Designing a minibinder against a putative nucleic acid-binding protein

This site poses a problem of mixed chemistry. Its helices expose greasy leucine, methionine and valine side chains among polar and charged ones, and the adjoining loops carry acidic groups. A binder has to cover the nonpolar surface without burying charges that have no partner. The target is a putative nucleic acid-binding protein from Coriobacteriia, possibly a single domain of it, and the binder is a helical protein of 81 residues.

Target sequence: MVVMDCSAVIEMCRNTQKGRALRQLLLEGEQVMAPDLLKIELRNVVWKYRRAGHLSEKEASLWIQTALGVVDSFVPSDVNIDEAYAEAVLREHPVYDMLYATLARRHACCLFTLDKRLVTVCQEMGVNCIEEVAL

Starting binder sequence: MSEAELDLEFMKAFLKIIKLLNEYKEVNANMREAREVRFEFMDAMFEEVSKIKSVEDLENGIRELEKMIEEIEEAIREVRQ

In silico complex, binder last:
Amino acid sequence: MVVMDCSAVIEMCRNTQKGRALRQLLLEGEQVMAPDLLKIELRNVVWKYRRAGHLSEKEASLWIQTALGVVDSFVPSDVNIDEAYAEAVLREHPVYDMLYATLARRHACCLFTLDKRLVTVCQEMGVNCIEEVAL
Amino acid sequence: MSEAELDLEFMKAFLKIIKLLNEYKEVNANMREAREVRFEFMDAMFEEVSKIKSVEDLENGIRELEKMIEEIEEAIREVRQ
């Protein structure tokens, strides 16, 4: 099992060398989990790209559905939001990121992210990250 | 058919492909295969969307998506057998 954040899911959907390398990790049968916050973050990212003129409506719809399809299970924020808040205070890191990190810790699984600051914080928390360099 | 009606038909076909790919994932015990198929069709759909510049392209895109629907439906039937 692996937890993925929005950055990892988006990159995996790209038909690029990096995206295809990330897909290989999933082809080994790992279950993908994410906080339900991902549904909101994804739409916000796509909305920004569309507003900037980078995506058509069809492309935006395709990105949303492709990215959502990577995740096998979404976890309600209520499950770990208090733990995420406590970690955000302790480590002076955004609560949004801590939702992903504490979820991975609860399940003793890796966090898949392209955000280097989050990787650093996860190491402090004892959360293993899958790094883009290893792929 | 008007361009707006064709856009709606395209989106219906697209969403049906998503639904069928989700069904294929549910019925196929081979998770690796199910994920490979999903990425293959998603990449093919991205390619079809990138081609659309005219009403004729949109009509052609719909036909291509309908072919994908048939392919996924057949794959589902084969797994359920």
């Amino acid at each position: 099992m692996v937890v993925m954040d929005c950055s990892a899911v988006i990159e995996m959907c790209r038909n690029t060398q990096k995206g295809r390398a990330l897909r290989q990790l999933l082809l080994e049968g790992e279950q993908v989990m994410a906080p339900d916050l991902l549904k909101i973050e994804l739409r916000n990212v796509v909305w920004k790209y569309r507003r900037a003129g980078h995506l058509s409506e069809k492309e935006a719809s395709l990105w949303i559905q492709t990215a959502l399809g990577v995740v096998d299970s979404f976890v309600p924020s209520d499950v770990n939001i208090d733990e995420a808040y406590a970690e955000a205070v302790l480590r002076e890191h955004p609560v949004y990121d801590m939702l992903y990190a504490t979820l991975a810790r609860r399940h003793a699984c890796c966090l898949f992210t392209l955000d280097k600051r989050l990787v650093t914080v996860c190491q402090e928390m004892g959360v293993n990250c899958i790094e883009e360099v290893a792929l | 058919m008007s361009e707006a009606e064709l856009d709606l038909e395209f989106m219906k076909a697209f969403l049906k492909i998503i639904k069928l790919l989700n069904e294929y994932k549910e019925v196929n015990a081979n998770m690796r295969e199910a994920r490979e198929v999903r990425f293959e069709f998603m990449d093919a759909m991205f390619e079809e969307v990138s081609k659309i510049k005219s009403v004729e392209d949109l009509e052609n895109g719909i036909r291509e998506l309908e072919k994908m629907i048939e392919e996924i439906e057949e794959a589902i039937r084969e797994v359920r057998q």

All structures and binding outcomes here come from computation, and none has been measured.

The binder begins with its first two helices against the target. Helix 1 runs along the target's K58, S61, L62 and Q65, while helix 2 stretches from the target's L26 and L27, past M12 and R23, to K58 and E59. Each round alters the running best and is compared with it. Residues belong to the binder unless marked as the target's.

1. What do F39L and V49D do together? Result: the variant is predicted to bind much more weakly, and it has no reliable pose. In the starting design, F39 rests on the target's M12 and R23, and V49 on the target's K58 and E59. Leucine offers less surface than the ring, and aspartate would bring a negative charge near an acidic residue. Either could be responsible.

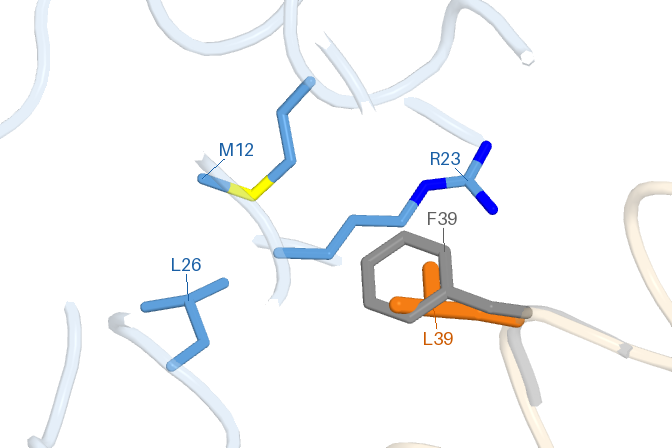
F39L is laid onto the earlier design's pose near target M12, R23 and L26, with the old side chain gray, the new one orange and target residues blue. Dashes in these pictures mark polar contacts in a single prediction; a bond that most other predictions lack is treated as absent in the text.

2. How does the binder respond to D7P with D43S? Result: the pair is expected to hurt badly, leaving the binder's position uncertain. Both aspartates form salt bridges, D7 with the target's K58 and D43 with the target's R23. Neither replacement carries a charge, and proline may also disturb helix 1.

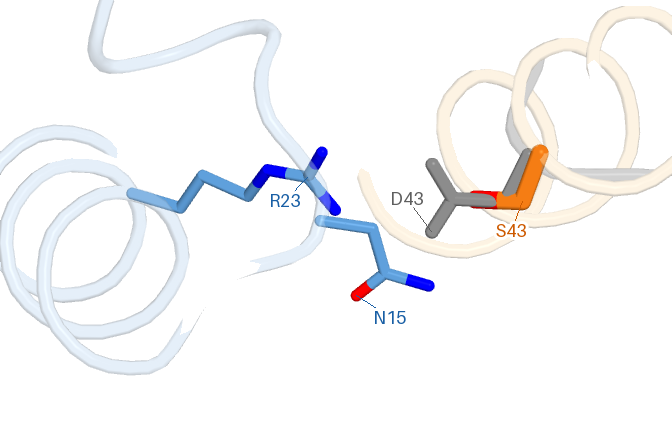
D43S is overlaid on the earlier pose beside target N15 and R23.

3. What follows from R35V and D43P? Result: predicted binding is far weaker, with no dependable placement. R35 hydrogen-bonds to the backbone of the target's L26 and E30 and forms a salt bridge with the target's D72. Valine can do neither. Proline at 43 removes another charged partner and probably strains helix 2, so the blame cannot be divided.

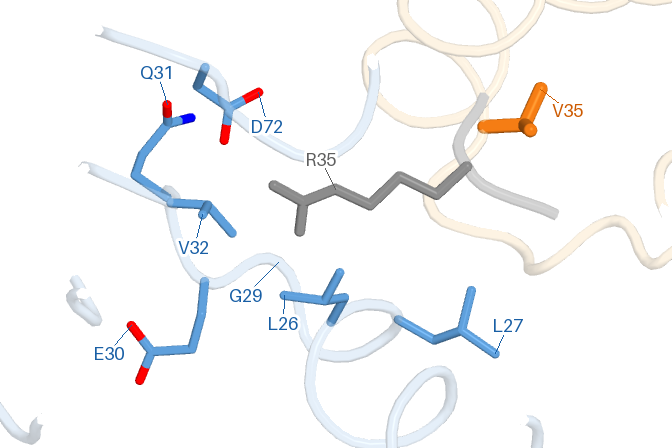
R35V is shown on the earlier pose with target L26, E30 and D72.

4. What is the effect of M42L plus L58R? Result: the design is expected to bind much more weakly, and no convincing complex emerges. M42 lies against the target's T66. The binder's L58, in helix 3, only grazes the target's K58. Arginine there might repel that lysine or upset the binder's own packing, while leucine may fit poorly at 42.

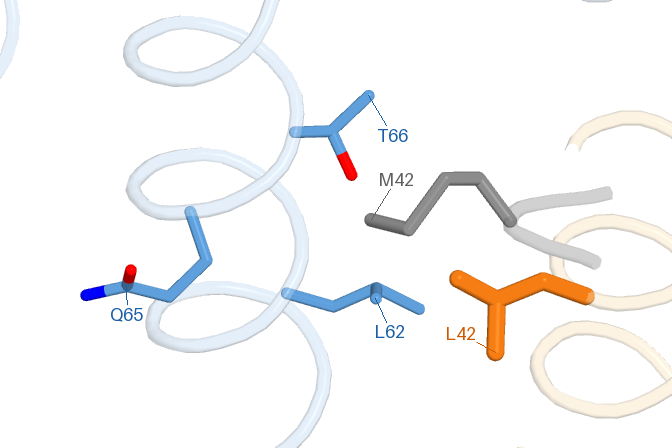
M42L is superimposed on the earlier pose near target L62, Q65 and T66.

5. How do I18F and F39W fare? Result: this variant is predicted to bind more tightly and becomes the running best. F18 keeps isoleucine's contact with the target's Q65 and adds the target's L62. W39 retains the target's M12 and R23 and extends to its C13, T66 and V70. The added nonpolar coverage plausibly outweighs small losses at F14, R32 and D43, though neither ring can be credited alone.

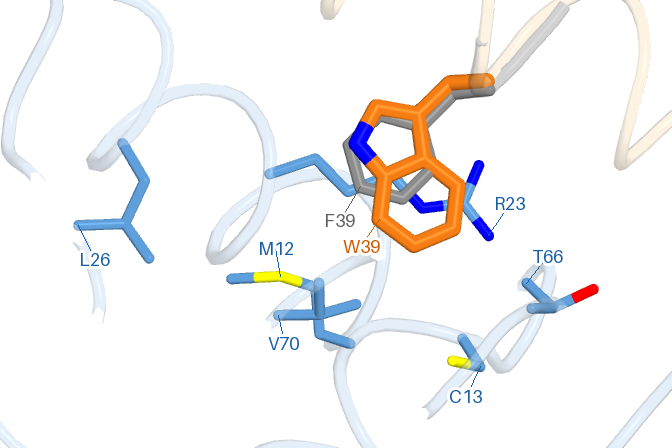
F39W appears among target M12, C13, R23, T66 and V70.

6. What happens with R38Y and V49Y? Result: these changes are expected to hurt severely, and the pose becomes unreliable. R38 lies over the target's G69 and hydrogen-bonds to the backbone of its Q65, a bond the change probably removes. V49 now nestles against the target's K58, E59 and L62, where a tyrosine may be too bulky.

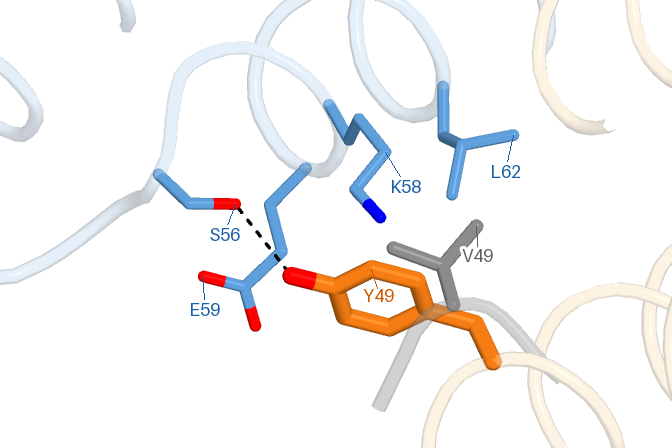
V49Y is shown near target S56, K58, E59 and L62.

7. Where do W39D and L58R lead? Result: the model predicts far weaker binding and cannot settle on a pose. Aspartate puts a small, charged group where tryptophan covers the target's M12 and V70, which is likely costly even with the target's R23 nearby. L58R also features in round 4, however, and may contribute to both losses.

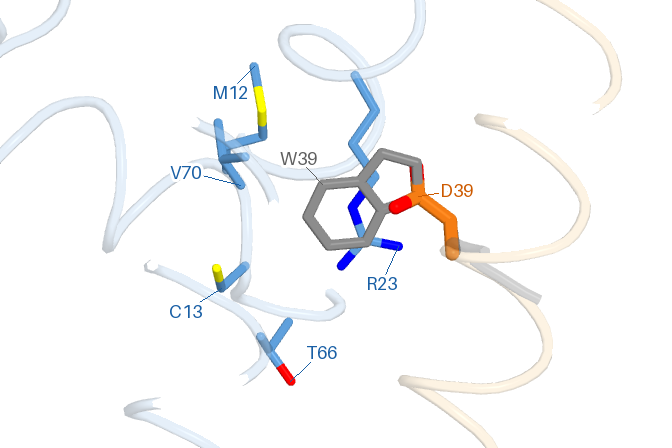
W39D is laid onto the earlier pose among target M12, R23, T66 and V70.

8. What comes of M11Y with R38P? Result: a large loss of binding is predicted, with no trustworthy arrangement of the chains. M11 only brushes the target's K58 and S61, and tyrosine could crowd that spot. Proline gives up the R38 side-chain contacts and lacks the backbone NH that a helix needs, making it a plausible but unproven cause.

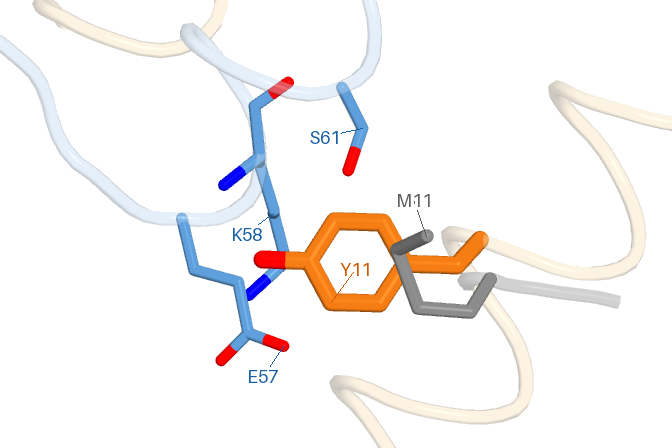
M11Y is overlaid on the earlier pose beside target E57, K58 and S61.

9. What does E26S do? Result: predicted binding is about the same, and the change is not kept. Neither glutamate nor serine at this helix 1 position touches the target consistently, so the lost charge probably matters little.

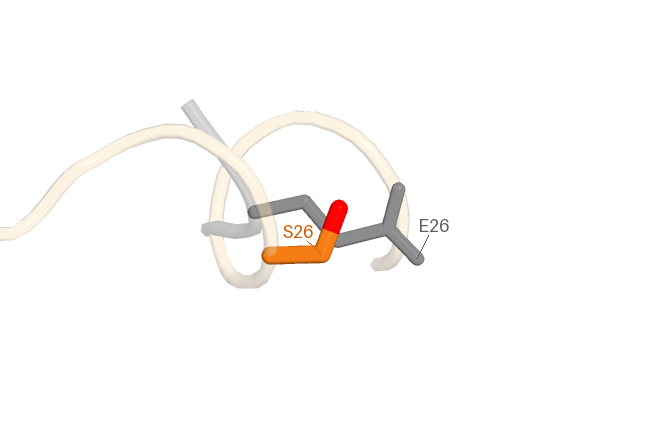
E26S is shown with no target residue close enough to draw.

10. How does R38F combine with F46Q? Result: the pair is expected to help, and both changes enter the running best. F38 gives up arginine's hydrogen bond, stays over the target's G69 and gains the target's T66. Glycine has no side chain, so it may leave a suitable surface for a flat ring. Q46 keeps the target's L62 but loses its W63 and T66. Elsewhere, F14 regains the target's Q65 and W39 leaves the target's C13. Whether Q46 helps or is merely tolerated is unresolved.

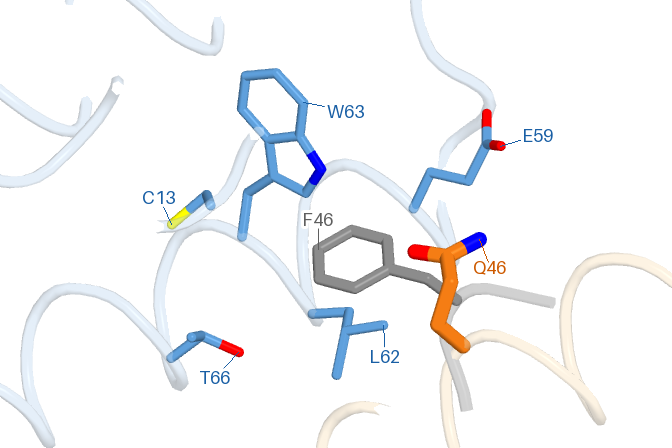
F46Q is shown with target E59, L62, W63 and T66.

11. What is the effect of M42V? Result: it is predicted to tighten binding and is carried forward. Both residues touch the target's T66, so the contacts do not explain the gain. A compact side chain may fit more easily near the rings at 38 and 39. The leucine in round 4 comes with another change and different neighbours, so it is no direct comparison.

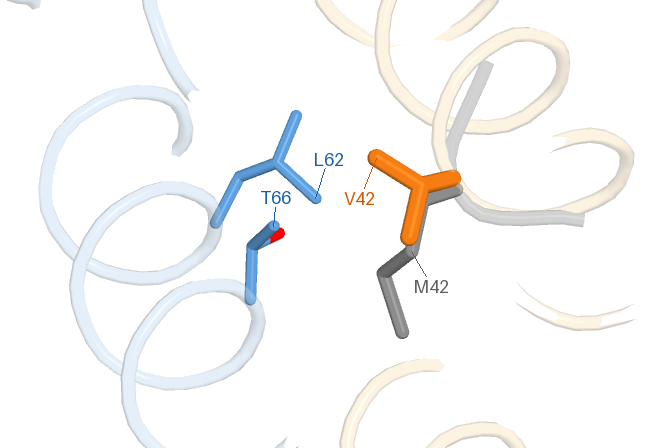
M42V appears beside target L62 and T66.

12. How do F14V and W39Y affect the design? Result: the variant is expected to bind more weakly and is set aside. F14 covers the target's S61, L62 and Q65, whereas valine scarcely reaches L62. Y39 keeps the target's R23 and V70 but loses its M12 and T66. Both changes shrink the covered surface, and a new contact between M11 and the target's K58 apparently does not compensate.

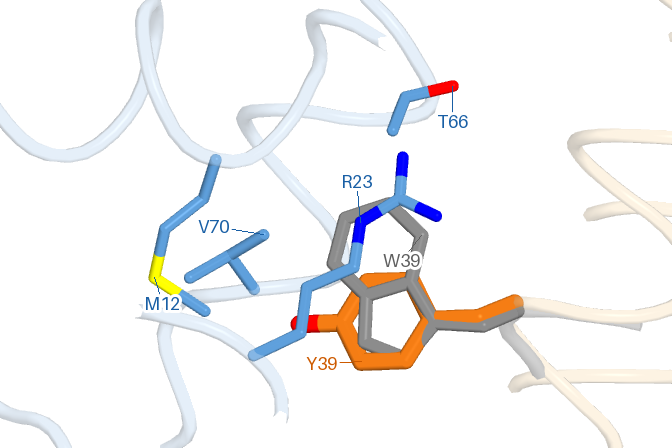
W39Y is shown among target M12, R23, T66 and V70.

13. What happens with A75L? Result: binding is predicted to be essentially unchanged, so alanine stays. This helix 3 position has no lasting contact with the target in either form, and the extra nonpolar bulk seems to have nothing there to cover.

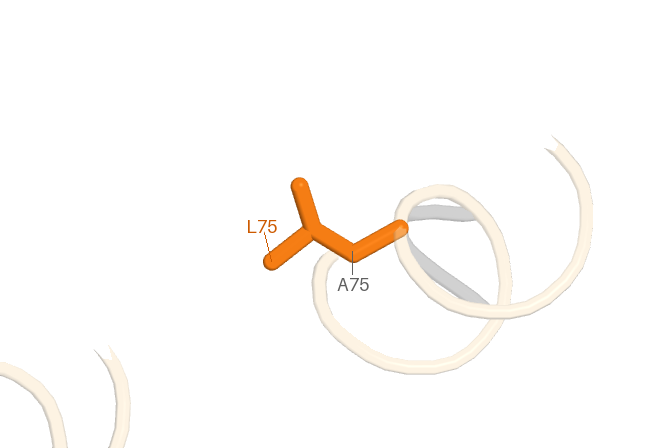
A75L is shown without any target residue in drawing range.

14. What do R35E and F38L produce? Result: they are expected to hurt greatly, and no reliable pose remains. Glutamate cannot donate arginine's hydrogen bonds to the target backbone, and it would face the target's D72 with a like charge. Leucine also removes the ring lying on the target's T66 and G69. Charge reversal is a likely cause, but it is not tested separately.

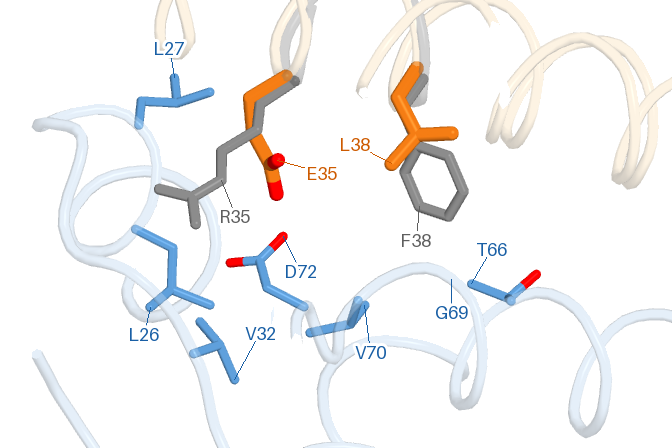
R35E and F38L are laid onto the earlier pose near target L26, T66, G69 and D72.

15. How does L15I work with F18W? Result: the design is predicted to bind more weakly, and neither change is kept. I15 loses leucine's contact with the target's Q65. W18 touches the same target residues as F18, namely L62, Q65 and T66, so the larger ring finds no new partner. Further off, R32 trades its salt bridge with the target's E28 for a backbone hydrogen bond, and R35 slips off the target's L27, suggesting a small shift in fit.

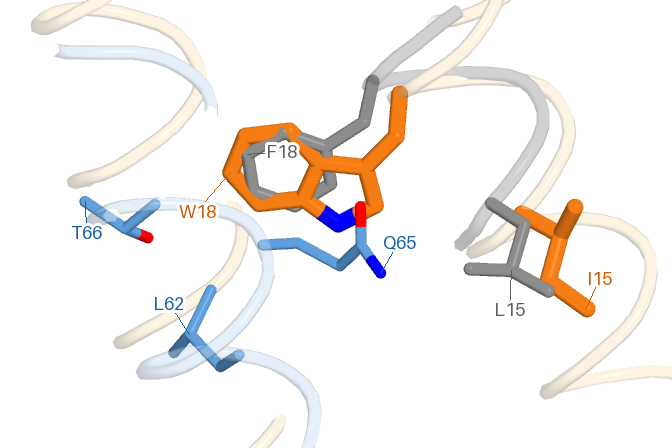
F18W and L15I are shown with target L62, Q65 and T66.

16. What does F18K do? Result: much weaker binding is predicted, and the binder adopts a different pose. Phenylalanine sits on the target's L62, Q65 and T66, but lysine ends up against the target's L26, in a salt bridge with its D72. This single change suggests that the original patch wants a nonpolar partner, and that a new salt bridge need not make up for losing one.

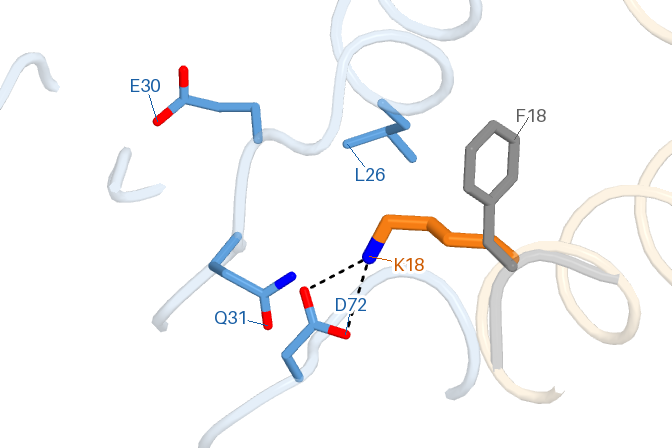
F18K is shown with the old binder laid onto the new pose, near target L26, E30, Q31 and D72.

17. What follows from F18T and R35N? Result: this combination is expected to hurt heavily. T18 reaches only the target's Q65. N35 makes glancing contact with the target's L26 and L27 and loses arginine's backbone hydrogen bonds and salt bridge. Both replacements seem too short to do the work of the residues they displace.

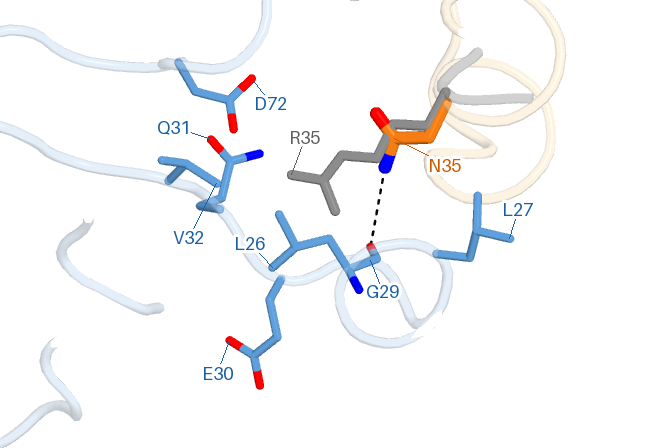
R35N appears near target L26, L27, E30 and D72.

18. How do F14M and V49I fare? Result: the variant is predicted to bind more tightly and becomes the running best. I49 keeps the target's K58 and E59 and reaches its L62, which valine no longer contacts in the preceding running best. M14 holds the target's L62 but releases its S61 and Q65, while M11 settles against the target's K58. A modestly longer nonpolar side chain at 49 may fill the space better, although the two changes are not separated.

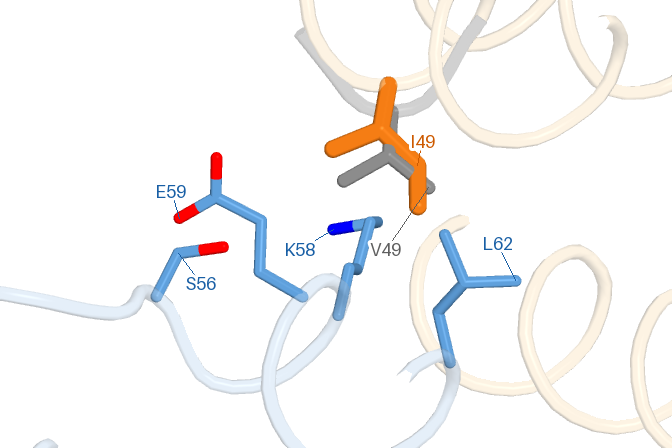
V49I is shown beside target K58, E59 and L62.

The design from round 18 is the best overall. It carries F14M, I18F, R38F, F39W, M42V, F46Q and V49I, has a confidently modelled interface, and is predicted to bind far more tightly than the starting design.

Final binder sequence: MSEAELDLEFMKAMLKIFKLLNEYKEVNANMREAREVFWEFVDAMQEEISKIKSVEDLENGIRELEKMIEEIEEAIREVRQ

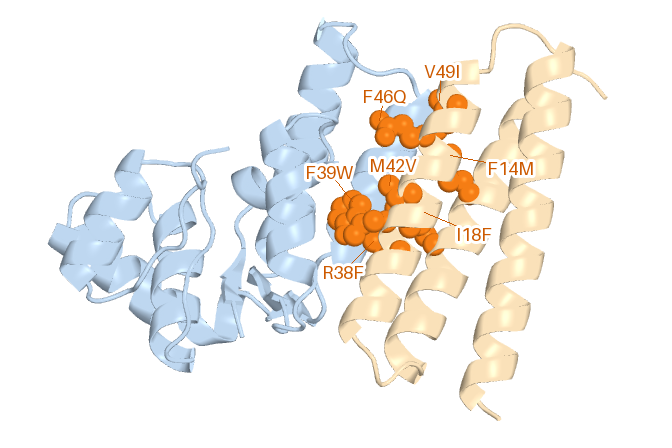
The whole final complex has the target in pale blue, the binder in pale orange and side chains that differ from the start as orange spheres.

What does this target want from a binder? The predictions favor a nonpolar centre with aromatic rings: F18 on the target's L62, Q65 and T66, F38 over its T66 and G69, and W39 across its M12, R23 and V70. Around these they favor aliphatic side chains, with compact valine at 42, methionine at 14, leucine at 15 and isoleucine at 49. Position 46 can take a polar glutamine.

At the edges, the favored designs keep complementary charges. R35 binds the backbone of the target's L26 and E30 and pairs with its D72, as does K25 with that same aspartate. D7, R32 and D43 meet the target's K58, E28 and R23, respectively. Every variant lacking R35 is predicted to bind far more weakly, though each also carries another change.

The predictions argue against charged or small side chains at 18 and 39, aspartate or tyrosine at 49, arginine at 58 and proline within the contacting helices, and they show little effect from the changes tried at 26 and 75. Among the interface changes, only M42V and F18K are tested alone, so the other preferences are inferred from pairs.